# Mutating a minibinder against Methanobrevibacter flavodoxin

The target, a flavodoxin from Methanobrevibacter: MKTLIVYYSRTGNTDKIAKIIQEKLNCDIERITDNDKYKGILGFIKGGFNAVSGRGTTINQCSKNPEEYDLIIIGTPVWAGTLAVPVNTYIIQNREKFKRKIACFTTCGSSGYEETVKEISKRCEKSLSATLSITEADLNNPSEKINTFINKIKN

The starting binder, 67 residues long: NMEEELEKFVDEYKKVFEEKHGKKISFDEFSDLFAKLYKSGLDNGFPEEEMKKIMDFLKDYAKKLLQ

The site centered on a target helix carrying Ile41, Leu42, Phe44, Ile45, Phe49 and Val52, flanked by loops around Ala80 and Ser110. All three binder helices touched it. The structures and binding changes here were computed, and none was confirmed by measurement.

Each variant was compared with its parent, the best design up to that point. Mutations always refer to the binder.

## p.Lys36Arg

Lys36, in helix 2, rested against the target's Ala80. Under p.Lys36Arg, predicted affinity held steady, and the parent stayed. Arginine kept the contact and added a hydrogen bond to Ala80's backbone, but the two long, positive side chains seemed interchangeable.

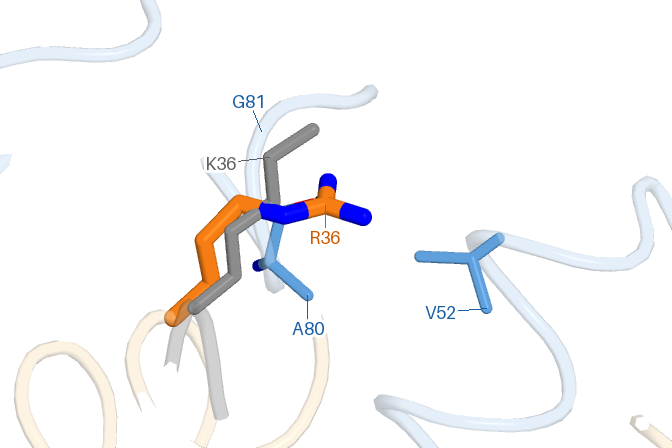
p.Lys36Arg beside target Val52, Ala80 and Gly81, with the old side chain gray, the new one orange and target residues blue. Only one of the repeated predictions is pictured each time, with dashes for its possible hydrogen bonds; the text goes by what most predictions agree on, which may be fewer bonds.

## p.Lys39Gln

Lys39, also in helix 2, hydrogen-bonded to the target's Ser110. The p.Lys39Gln variant kept its predicted affinity and was not adopted. Glutamine found no lasting partner, suggesting that the original bond was worth little.

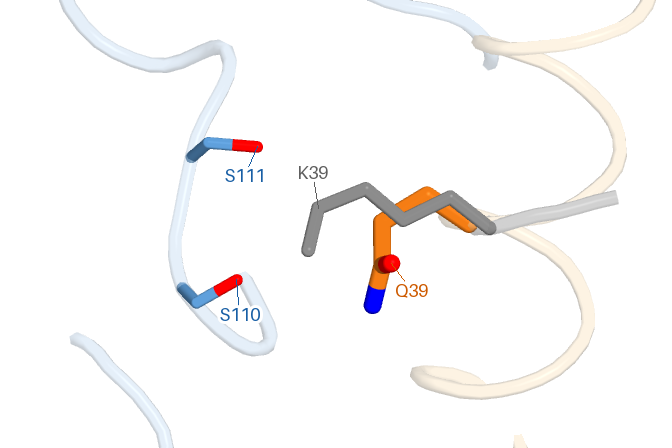
p.Lys39Gln with target Ser110 and Ser111.

## p.Phe9Met + p.Leu33Met + p.Leu58Glu

One from each helix, Phe9, Leu33 and Leu58 all touched the target's Phe49. Phe9 also met Leu42, Ile45 and Lys46, and Leu33 met Val52. In the model, this combination seemed not to matter for binding, so the parent stood. All three replacements kept those contacts, perhaps because methionine is flexible and greasy, and glutamate has a carbon stem that can lie against a ring.

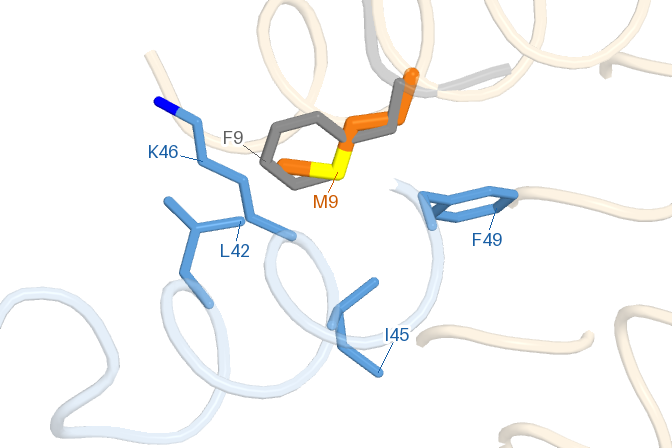
p.Phe9Met among target Leu42, Ile45, Lys46 and Phe49.

## p.Ser40Asp

Ser40, in helix 2, only grazed the target's Phe44, Val78, Trp79 and Ala80. The modeled complex suggested that p.Ser40Asp tightened binding, and it became the parent. Aspartate reached Phe44 and hydrogen-bonded to the backbone of Ala80. Its carboxylate, a strong acceptor for backbone NH groups, probably suited this loop.

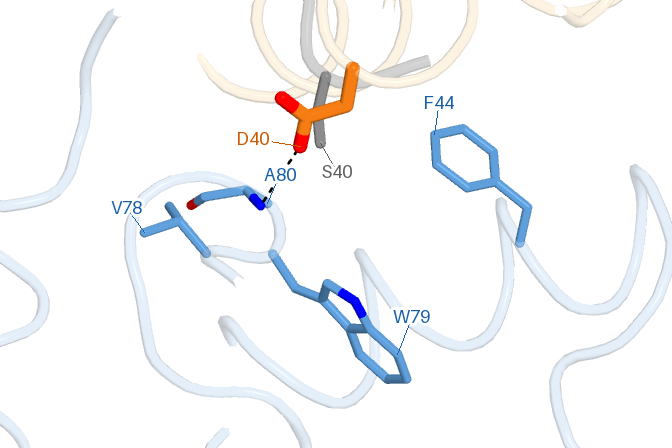
p.Ser40Asp with target Phe44, Val78, Trp79 and Ala80.

## p.Lys36Ile

The parent still had Lys36 against the target's Ala80. In a word, the prediction for p.Lys36Ile was worse, and by a wide margin. Isoleucine also touched Ala80, so that contact did not explain the drop. Since arginine was tolerated, length or positive charge may have mattered.

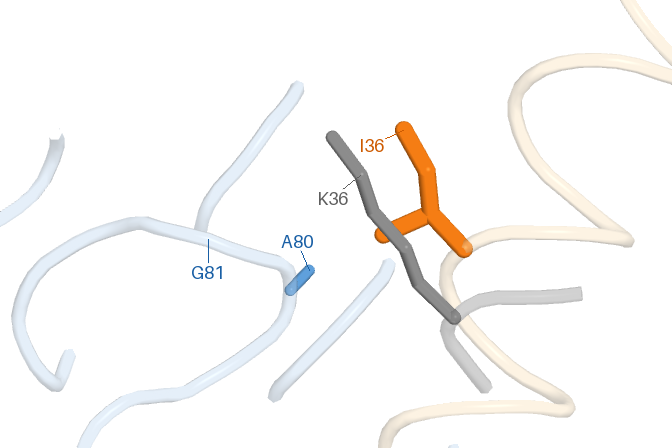
p.Lys36Ile next to target Ala80 and Gly81.

## p.Asp40Asn

Asp40 touched the target's Phe44 and bonded to its Ala80 backbone. The p.Asp40Asn variant was predicted to bind far less avidly than the parent. Asparagine preserved both interactions, although binder Tyr13, Val16 and Lys36 each lost a contact. With the shape nearly unchanged, the missing negative charge was the likeliest cause.

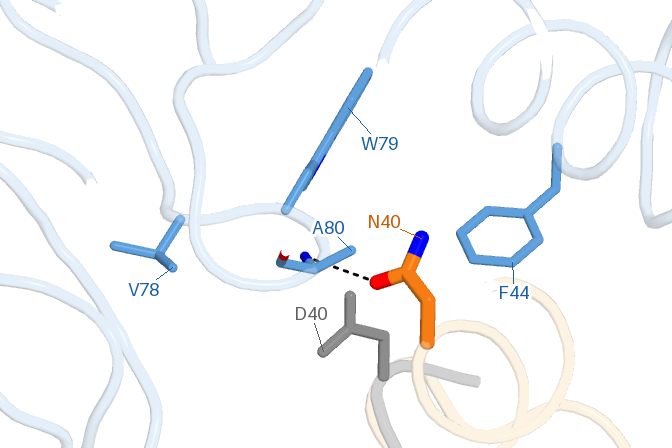
p.Asp40Asn with target Phe44, Val78, Trp79 and Ala80.

## p.Val16Ile

Val16, in helix 1, leaned on the target's Ser53. Under p.Val16Ile, computed affinity stayed level, and valine remained. Isoleucine made the same contact, its extra carbon apparently finding nothing more to cover.

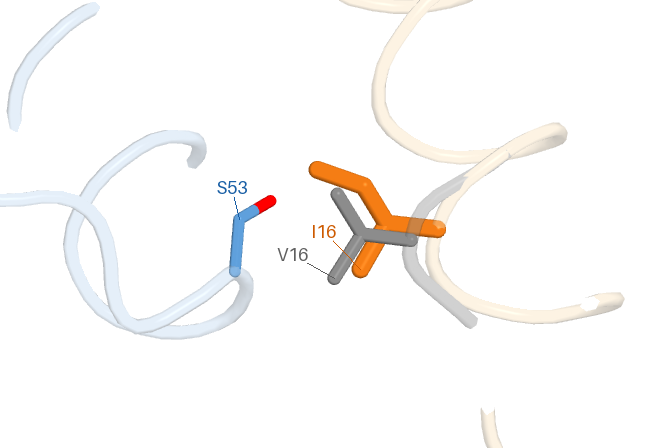
p.Val16Ile beside target Ser53.

## p.Phe46Tyr

The binder's Phe46, in the loop after helix 2, lay against target Gly40, Ile41 and Phe44. The p.Phe46Tyr variant gained predicted affinity and became the parent. Tyrosine kept the ring's contacts and hydrogen-bonded to the backbone of Gly40, so its hydroxyl probably added an anchor at no cost in packing.

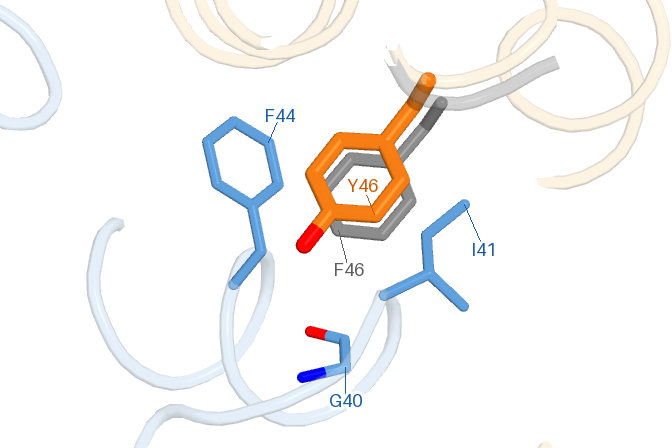
p.Phe46Tyr against target Gly40, Ile41 and Phe44.

## p.Val16Thr + p.Leu37Ile + p.Asn44Ala

Val16 touched the target's Ser53. In helix 2, Leu37 covered target Gly48 and Phe49, while Asn44 by now only brushed Arg10, Thr11 and Phe44. The trio seemed to help binding in the model and was carried forward.

Thr16 kept Ser53 and hydrogen-bonded to the target's Arg55, Ile37 added Ile45 to its partners, and Ala44 settled against Phe44. The new bond or the snugger nonpolar fit could have helped, but no variant separated them.

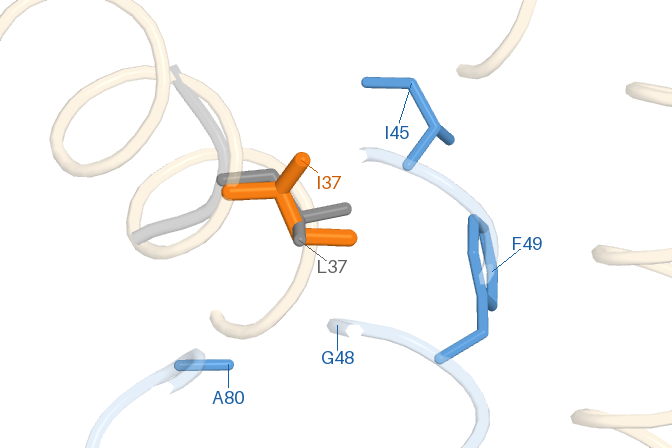
p.Leu37Ile with target Ile45, Gly48, Phe49 and Ala80.

## p.Glu50Leu

Glu50, in helix 3, lay against the target's Ile41. The modeled complex suggested that p.Glu50Leu loosened binding sharply. Leucine still touched Ile41, but binder Tyr46 lost its hold on Gly40, hydrogen bond included, and Ile37 lost Ile45. Glutamate may have helped position the neighboring loop.

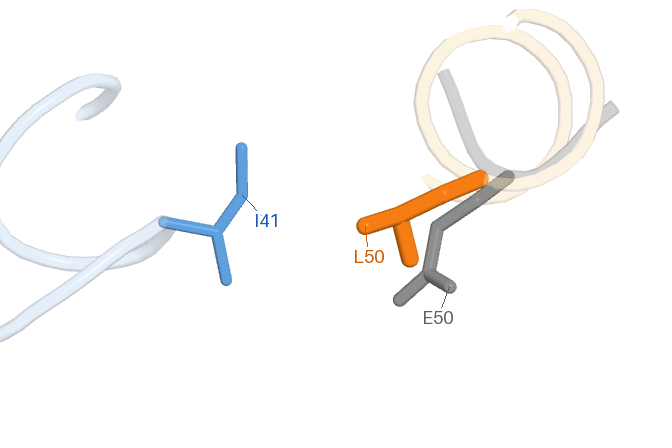
p.Glu50Leu beside target Ile41.

## p.Leu58Asn

Leu58, further along helix 3, touched the target's Phe49. The computed verdict on p.Leu58Asn was much worse. Asparagine made no stable contact, and binder Phe9 slipped off Leu42 and Ile45. Glutamate had reached Phe49 in an earlier combination, so asparagine's shortness or poor helix propensity was a likelier problem than polarity alone.

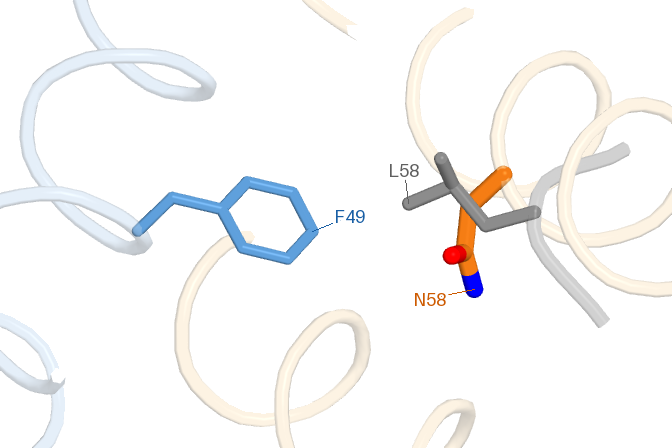
p.Leu58Asn near target Phe49.

## p.Leu33Gly

Leu33, in helix 2, covered the target's Phe49 and Val52. The p.Leu33Gly variant was expected to bind far more weakly than the parent. Glycine lost Phe49 and scarcely reached Val52, probably leaving a hollow and making the helix floppier.

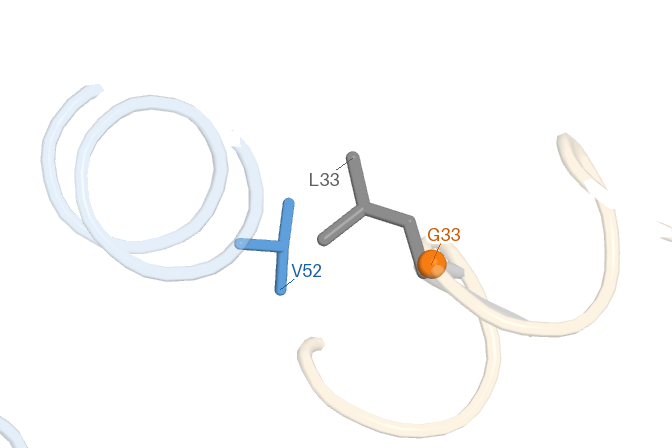
p.Leu33Gly near target Val52, with the old binder overlaid on the new pose.

## p.Ile37Phe

Ile37 sat against target Ile45, Gly48 and Phe49. Under p.Ile37Phe, predicted affinity fell steeply. The ring kept those partners and reached Ala80, but binder Phe9 lost Ile45 and Val10 lost Phe49. A space that accepted leucine or isoleucine was probably too tight for it.

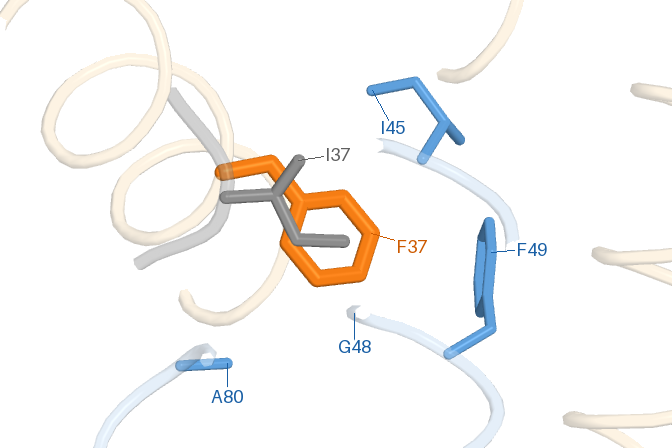
p.Ile37Phe among target Ile45, Gly48, Phe49 and Ala80.

## p.Tyr13Trp + p.Lys36Gly + p.Asp43Tyr

Tyr13, in helix 1, touched target Phe49 and Val52, and Lys36 touched Ala80. Asp43, in helix 2, met Gly109 near the target's similarly charged Glu136. This variant lost predicted affinity.

Trp13 added Ser53, and Tyr43 removed the charge clash while hydrogen-bonding to target Asn13 and the Cys108 backbone. However, Gly36 lost Ala80, and binder Lys39 lost Ser110. Removing Lys36 may have outweighed any gains, though the blame could not be assigned to one mutation.

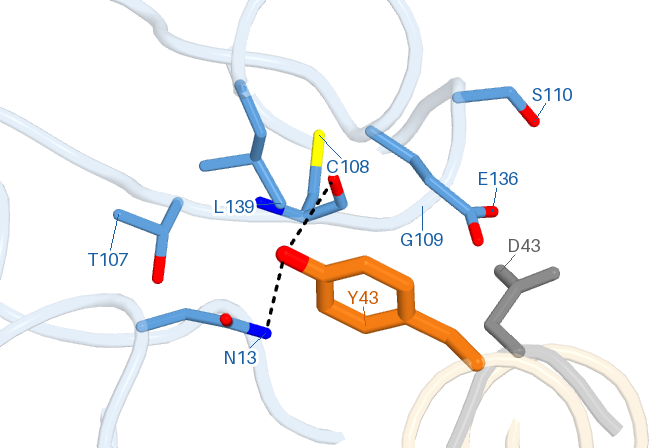
p.Asp43Tyr with target residues including Asn13, Cys108, Gly109 and Glu136.

## p.Phe34Ser

Phe34, in helix 2, met the target's Phe49. In the model, p.Phe34Ser seemed to hurt binding badly. Serine hardly reached Phe49, and binder Glu5, Leu6 and Phe9 all left Leu42. The large ring probably both gripped the target and braced helix 1.

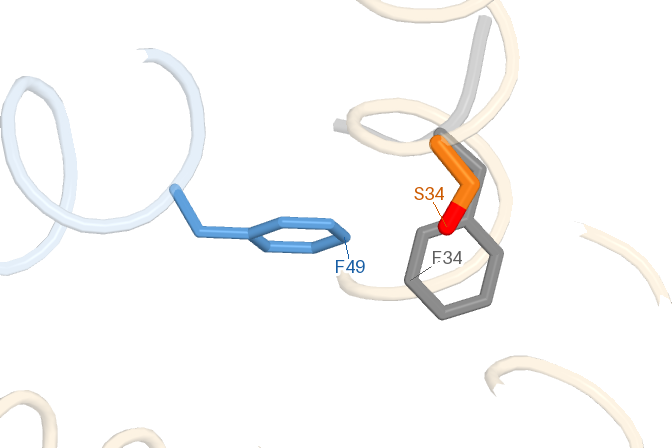
p.Phe34Ser near target Phe49.

## p.Glu5Asp + p.Phe9Leu + p.Leu33Gln

Glu5, in helix 1, touched the target's Leu42. Phe9 spanned Leu42, Ile45, Lys46 and Phe49, and Leu33 covered Phe49 and Val52. Modeling suggested that these mutations greatly loosened binding. Asp5 and Gln33 kept their partners, but Leu9 lost Leu42 and Ile45. Its shorter reach, or a polar amide on a greasy patch, could have been responsible.

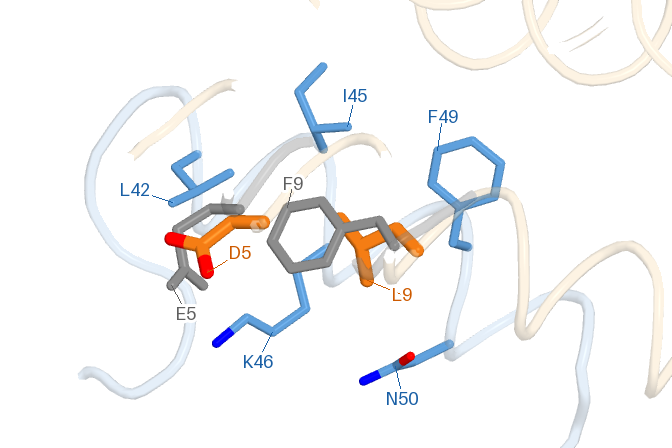
p.Phe9Leu and p.Glu5Asp with target Leu42, Ile45, Lys46, Phe49 and Asn50.

## p.Leu33Phe

The parent's Leu33 still lay on target Phe49 and Val52. Summed up briefly, the prediction for p.Leu33Phe was far worse. Phenylalanine kept both contacts, but binder Ile37 came away from Ile45 and Gly48, suggesting that the rigid ring propped the surfaces apart.

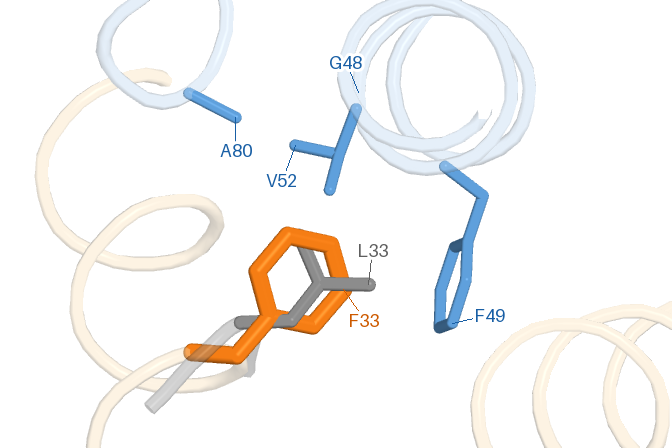
p.Leu33Phe with target Gly48, Phe49, Val52 and Ala80.

## The final design

The best design carried p.Val16Thr + p.Leu37Ile + p.Ser40Asp + p.Asn44Ala + p.Phe46Tyr. It was predicted to bind far better than the starting binder, with a confidently modeled interface.

Its sequence: NMEEELEKFVDEYKKTFEEKHGKKISFDEFSDLFAKIYKDGLDAGYPEEEMKKIMDFLKDYAKKLLQ

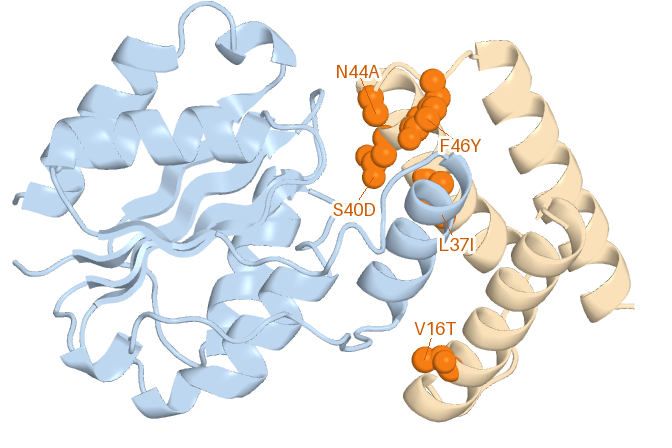
The final complex, with the target pale blue, the binder pale orange and side chains that differ from the start as orange spheres.

## What this target wants

The predictions favor a closely fitted nonpolar surface around the target's Ile45, Phe49 and Val52, supplied by binder Phe9, Tyr13, Leu33, Phe34, Ile37 and Leu58. Positions 33 and 37 suit medium aliphatic side chains, 34 suits a large ring, and 9 and 58 appear to need reach.

Around that core, the models prefer aspartate at binder position 40 and tyrosine at 46, both bonding to target backbone, along with lysine or arginine at 36 and glutamate at 50. Thr16, Ile37 and Ala44 are supported as a set, while positions 16 and 39 tolerate some change.

The predictions argue against shrinking 33, 34 or 58, forcing rings into 33 or 37, neutralizing Asp40, or swapping Lys36 or Glu50 for a branched hydrophobic residue, even when the replacement still touches the target.